Side-chain swaps in a minibinder against YciE

The target is the ferritin-like metal-binding protein YciE from Ferrimonas marina.

Target sequence: MDLSELHQALVSKLGSNQVIHSAMGTLGALIPILYQHLDHAKPAADPSAAIAEAELAMEQLKALAGPEAVQKQLERRMAALNSKLGQMAEVEGVHLAAIHLWGAERQIIKTMGDAGGLIYALNRYQNQQSGTLSMVINALVECQVMCTRLHYLFDDQAIRLHKEKGLQRLRQTL

Starting binder sequence: SDDDLDLNFEKYMDPKNDRPLNLASAKVYKKLAEIFKDLAKKYKGTDLGEMYKRFHKTYKRMHKKFKKDYL

This is the structural model for those sequences.
């Protein structure tokens, strides 16, 4: 079963309410961990597992919200970032360009804001407020961009390892 | 409503001025603390409600500390 089919099957099995509250829980746990890295508290908790779980939750949200609409918005967002930052970096370097321009601390603060924005949008969507699906899609795409950027700020291999473990757990849930 | 968040954080990314991003972020943590309080009440007596109760306390504390440190 490929990854797209896995996430679609999970959404079908769990239902939208459980997917949304699980995502809000995962994102809600991520933000305080990222904050520890701003606060210079030592030791700060290793964020790798929380980042990996957030990426997996966002794939479930993508399946729930409409994978084609989310992908189209992601492509639009990346084109805008490339246009804004492409003169400063190579195509592969958009995330590194953003980190060089703004600094790691501001990127962490922006990630916390975007993750919080997604929680906010999901709560409004659960309450069936008008026009909220497009807000969810936009917030989800911002979080996907920023979670990719976290791989450059933190331990990419540790995040990938935790993501693989999480995928195995999700396959067993089916 | 006056309590709606503006989620377009990219417009606050100014290399010369951290304050707009920090103000927007603080508003998010305050709003999330309120949301988690309401969700904790809605799901009172369940594991989900206990999780949201812990998040309410965490985000209330984090909002206060973030304001102190960044504003």
């Amino acid at each position: 079963m490929d990854l797209s089919e896995l996430h679609q099957a999970l959404v079908s099995k769990l239902g939208s309410n459980q997917v949304i509250h699980s995502a809000m829980g995962t994102l809600g746990a991520l933000i305080p961990i990222l904050y520890q890295h701003l606060d210079h508290a030592k030791p700060a908790a290793d964020p790798s597992a929380a980042i990996a779980e957030a990426e997996l939750a966002m794939e479930q949200l993508k399946a729930l919200a409409g994978p084609e609409a989310v992908q189209k918005q992601l492509e639009r967002r990346m084109a805008a970032l490339n246009s804004k930052l492409g003169q400063m970096a190579e195509v592969e370097g958009v995330h590194l360009a953003a980190i060089h321009l703004w600094g790691a601390e501001r990127q962490i603060i922006k990630t916390m804001g975007d993750a919080g924005g997604l929680i906010y949008a999901l709560n409004r969507y659960q309450n069936q407020q008008s026009g909220t699906l497009s807000m969810v899609i936009n917030a989800l795409v911002e979080c996907q961009v920023m979670c990719t950027r976290l791989h450059y700020l933190f331990d990419d291999q540790a995040i990938r390892l935790h993501k693989e473990k999480g995928l195995q757990r999700l396959r067993q849930t089916l | 409503s006056d309590d709606d968040l503006d989620l377009n954080f990219e417009k606050y990314m100014d290399p010369k001025n951290d304050r707009p991003l920090n103000l927007a972020s603080a508003k998010v943590y305050k709003k999330l603390a309120e949301i988690f309080k309401d969700l904790a009440k809605k799901y009172k007596g369940t594991d989900l409600g206990e999780m949201y109760k812990r998040f309410h306390k965490t985000y209330k504390r984090m909002h206060k500390k973030f304001k102190k440190d960044y504003l």

All structures and binding outcomes here are predictions drawn from a modeled interface, and none has been measured.

1. The predicted outcome of the binder swap p.Lys16Arg for engagement of the target is essentially no change. Lysine and arginine alike only graze target Arg106 from this loop position, so the swap preserves the charge and adds no contact. The starting binder remains the incumbent, the best design so far.

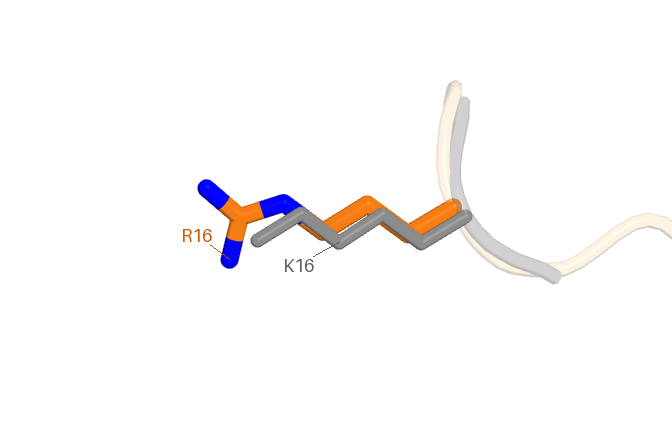
Close-up of p.Lys16Arg, with the old side chain gray and the new one orange; target residues, otherwise blue, are too distant to be drawn. Here and below, any dashes link polar atoms that lie close in one sampled model; the text goes by what most predictions agree on, which may be fewer bonds.

2. The binder is altered by p.Ile35Thr and p.Tyr59Lys, and its modeled grip is greatly loosened. In helix 2, Thr35 still meets target Asn123 but loses target Tyr120. In helix 3, Lys59 keeps the hydrogen bond to the target's Gly28 backbone and the contact with Ile31, but not the ring's packing against Gly28 and Pro32. Both swaps remove nonpolar surface, and either could be responsible.

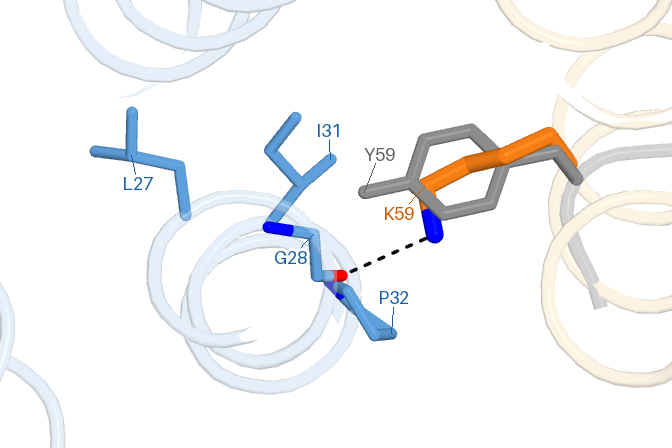
Close-up of p.Tyr59Lys with target Leu27, Gly28, Ile31 and Pro32.

3. Checked in silico, p.Leu5Tyr with p.Leu21Ala looks like a major downgrade. Loop residue 5 stays against target Tyr120 but trades its hydrogen bond there for one to the target's Gly117 backbone, while binder Asp4 loses its polar links to target Tyr120 and Arg124. In helix 2, Ala21 no longer reaches target Ile109. A disturbed loop and lost hydrophobic contact may both contribute.

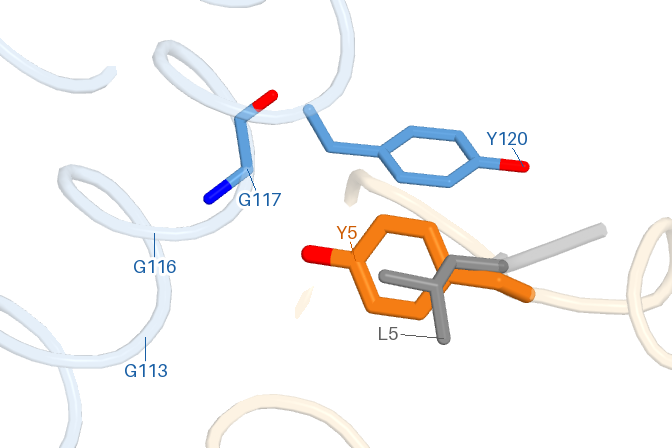
Close-up of p.Leu5Tyr with target Gly113, Gly116, Gly117 and Tyr120.

4. With p.Asn17Thr and p.Phe66His, binding drops steeply, per the model. Loop residue 17 only skims target Arg106 in either form. In helix 3, His66 stays against target Tyr35 and adds a backbone hydrogen bond to it, but loses target Ile109. Elsewhere, binder Glu10 loses its salt bridge to target Lys110. A polar ring may suit this hydrophobic patch poorly, though neither swap is tested alone.

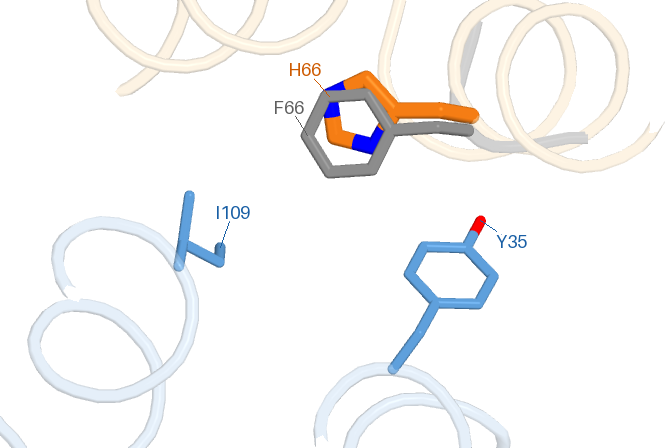
Close-up of p.Phe66His with target Tyr35 and Ile109.

5. Benchmarked against the incumbent, the p.Tyr52Leu design ranks far lower for predicted binding. Tyr52, in helix 3, both rests against target His21 and hydrogen-bonds to it. With leucine, the binder cannot be placed reliably on the target, so its new contacts are unknown. The loss of both ring and hydroxyl plausibly removes an anchor.

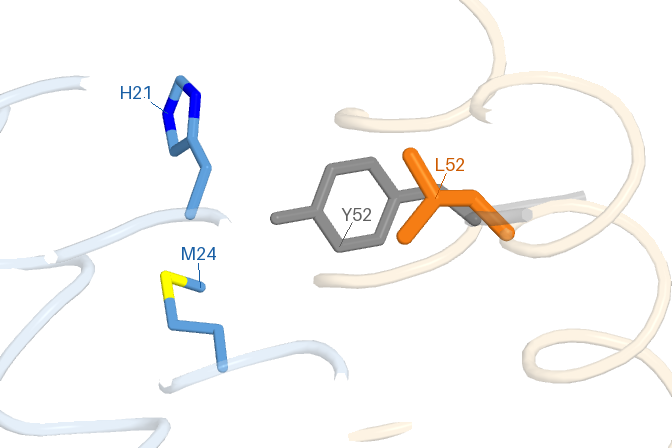
Close-up of p.Tyr52Leu with target His21 and Met24.

6. Introducing p.Lys65Arg gives no appreciable shift in computed binding. Arg65, in helix 3, lies against target Tyr35 as lysine does, but lacks the salt bridge to target Asp39. Binder Met13 meanwhile gains a backbone hydrogen bond to target Trp102. The bridge may be worth little, or its loss may be offset.

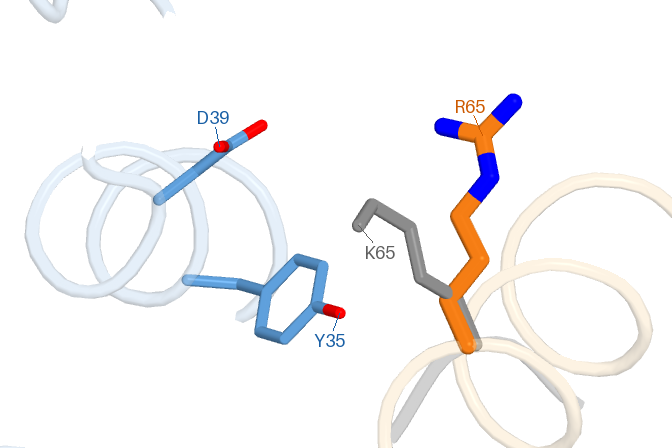
Close-up of p.Lys65Arg with target Tyr35 and Asp39.

7. The outcome of p.Leu48Val and p.Tyr59Leu for predicted engagement is a large loss. Both shorten side chains in helix 3. Val48 falls out of contact with target His21, while Leu59 loses target Gly28 and Pro32 and merely brushes Ile31. Together with design 2, this suggests that the site favors tyrosine's reach and flat ring, although a second swap is present each time.

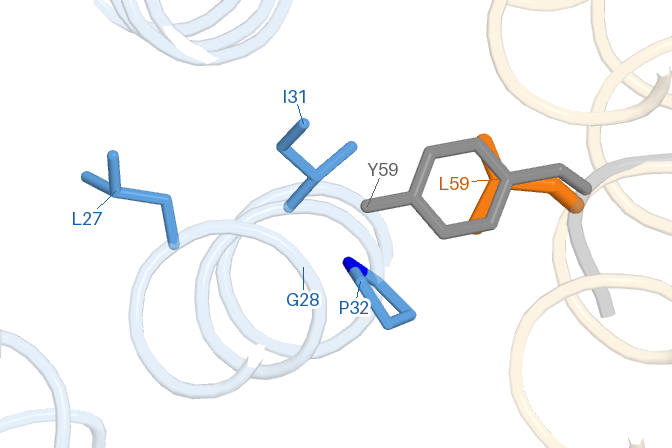
Close-up of p.Tyr59Leu with target Leu27, Gly28, Ile31 and Pro32.

8. The swaps p.Phe9His and p.Asp69Gln alter the binder, and its predicted grip is loosened. Phe9 in helix 1 covers target Gly113, whereas His9 finds no lasting partner, and neighboring Glu10 loses its salt bridge to target Lys110. Gln69, in the terminal loop, preserves the hydrogen bond to target Tyr35. The contacts point toward position 9 without isolating it.

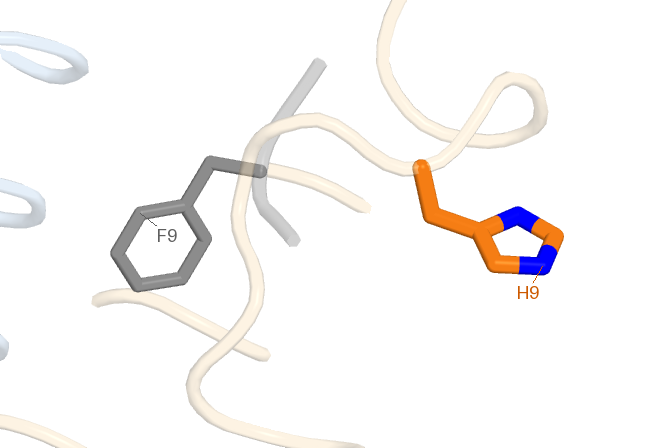
Close-up of p.Phe9His, with the old binder laid onto the new pose and no target residue near enough to draw.

9. In silico, p.Asp18Gln with p.Phe66Tyr looks like a wash. In helix 2, Gln18 replaces a salt bridge to target Arg106 with a hydrogen bond, and new backbone bonds from binder Tyr12 and Met13 to that arginine may compensate. Tyr66 keeps target Tyr35 but loses Ile109, as His66 does, so that lost contact alone is unlikely to explain design 4.

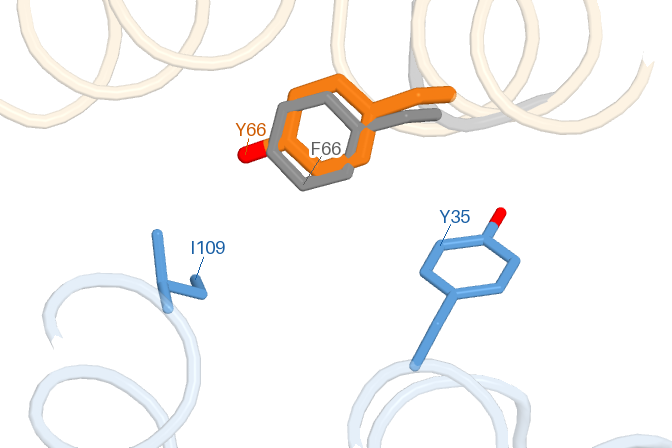
Close-up of p.Phe66Tyr with target Tyr35 and Ile109.

10. With p.Pro15Asp, binding to the target rises, per the model. This loop residue gives up proline's contacts with target Leu101 and Trp102 but keeps its backbone hydrogen bond to target Arg106. Binder Tyr12 gains a backbone bond to Arg106 as Asp14 loses one, and binder Met13 gains a backbone bond to Trp102 and contact with Arg106. Removing the rigid proline may let the loop settle more favorably. This design becomes the incumbent.

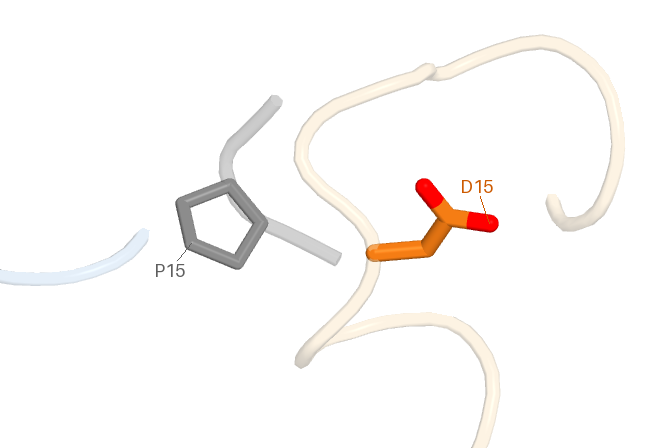
Close-up of p.Pro15Asp, with the old binder laid onto the new pose and no target residue near enough to draw.

11. Against the new incumbent, the p.Ser25Phe design ranks lower for predicted binding. Ser25 in helix 2 hardly reaches target Ile109, whereas phenylalanine presses against target Ile109, Lys110 and Gly113. However, binder Leu21 and Phe66 lose their hold on Ile109, and binder Glu10 its packing against Lys110. The large ring seems to displace existing contacts.

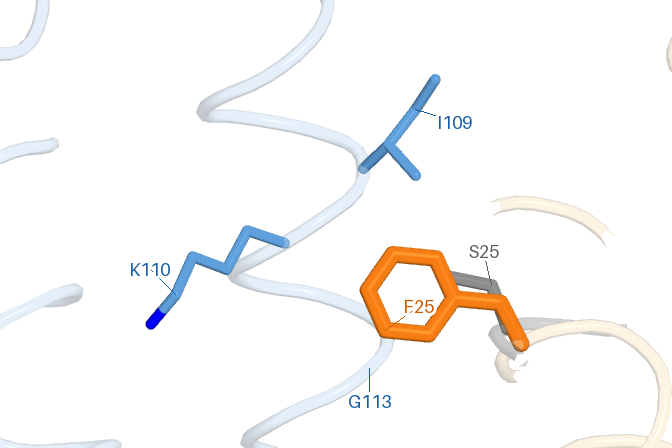
Close-up of p.Ser25Phe with target Ile109, Lys110 and Gly113.

12. Introducing p.Asp14Tyr brings no real shift in modeled binding. In the incumbent, this loop aspartate forms a salt bridge with target Lys84. Tyrosine instead leans on target Lys84 and Trp102, and binder Glu10 also loses its bridge to Lys84. The added packing appears roughly to balance the lost charge pairing.

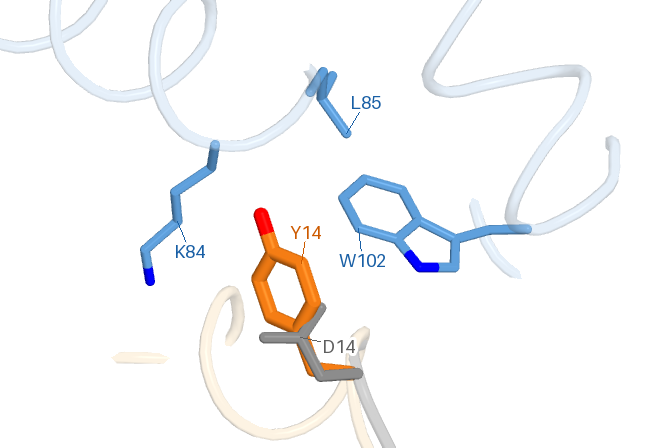
Close-up of p.Asp14Tyr with target Lys84, Leu85 and Trp102.

13. The predicted outcome of p.Asn17Ile and p.Lys31Tyr for engagement is a loss. In the loop, Ile17 turns a marginal contact with target Arg106 into a backbone hydrogen bond. In helix 2, Tyr31 sits against target Tyr120 as lysine does. These contacts do not explain the decline.

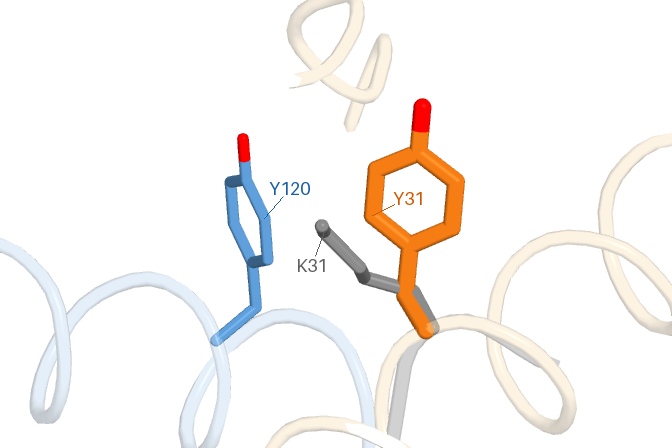
Close-up of p.Lys31Tyr with target Tyr120.

14. The binder is altered by p.Tyr70Phe, and its computed grip stays much as it was. Without the hydroxyl, this terminal loop residue cannot hydrogen-bond to the backbone of target Leu38. Its ring keeps target Ile109 and exchanges contact with Glu105 for contact with Leu38. The hydroxyl thus appears dispensable.

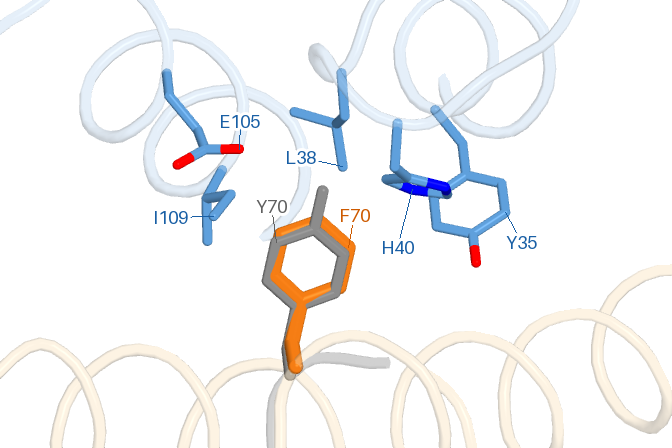
Close-up of p.Tyr70Phe with target Tyr35, Leu38, His40, Glu105 and Ile109.

15. Checked in silico, p.Leu7Phe with p.Tyr70Arg looks like an upgrade. Phe7, in the opening loop, retains target Gly117 and Tyr120 but loses Met135, while Arg70 gives up tyrosine's contacts and makes no stable ones. Binder Asp2 gains packing and a hydrogen bond with target Tyr120, and binder Glu10 meets target Trp102 but loses its bridge to Lys110. A flat ring may suit the surface at Gly117, but neither swap can be credited alone. Both join Asp15 in the incumbent.

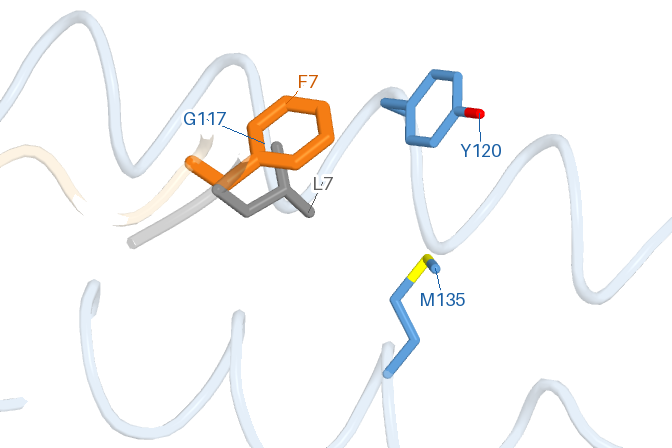
Close-up of p.Leu7Phe with target Gly117, Tyr120 and Met135.

16. With p.Tyr52Glu, binding drops, per the model. Glutamate still hydrogen-bonds to target His21 but lacks the ring's packing against it. Binder Tyr43 also loses its hydrogen bond to His21, and binder Met51 its contact with target Gly25. Read alongside design 5, this suggests that the position needs aromatic bulk and a polar tip together.

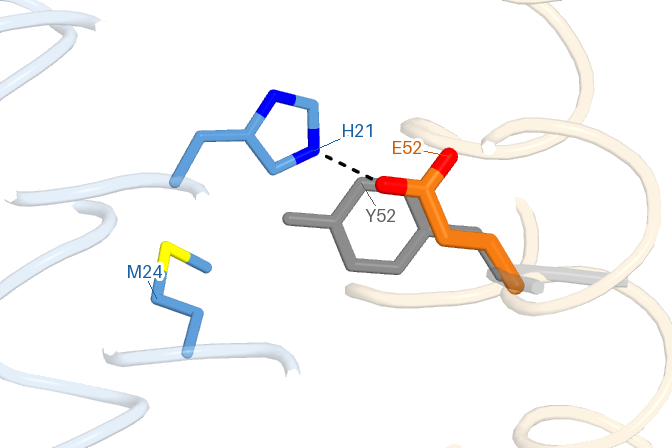
Close-up of p.Tyr52Glu with target His21 and Met24.

The best overall is design 15, which carries p.Leu7Phe, p.Pro15Asp and p.Tyr70Arg. It ranks far above the starting binder for predicted binding, and its interface is modeled with confidence.

Final binder sequence: SDDDLDFNFEKYMDDKNDRPLNLASAKVYKKLAEIFKDLAKKYKGTDLGEMYKRFHKTYKRMHKKFKKDRL

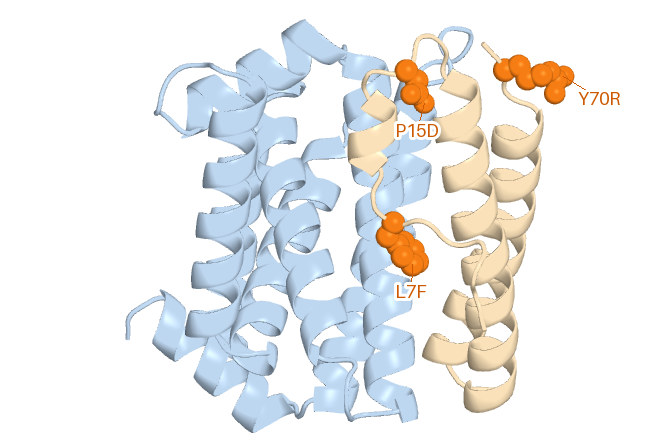
The whole final complex, with the target pale blue, the binder pale orange and the side chains that differ from the start as orange spheres.

The predictions favor a binder that lays aromatic and aliphatic side chains over the target's glycine-bearing helical surfaces. The clearest preference is for tyrosine at binder position 52, against target His21. Paired swaps suggest, less firmly, keeping Tyr59 over target Gly28, Phe9 over target Gly113, Leu21 against target Ile109, and phenylalanine or tyrosine at position 66 beside target Tyr35. Binder Leu5, Phe7, Lys31 and Ile35 surround target Tyr120, while the untested Val28, Leu32 and Phe55 cover further stretches of these helices.

Near target Arg106, the predictions favor a loop that offers backbone hydrogen bonds, with aspartate preferred to proline at binder position 15. Binder positions 14, 16, 65 and 70 tolerate the swaps tried. The changes to avoid are shrinking the central hydrophobic side chains, replacing their rings with polar groups, and adding bulk at position 25, where new contacts appear to come at the expense of existing ones.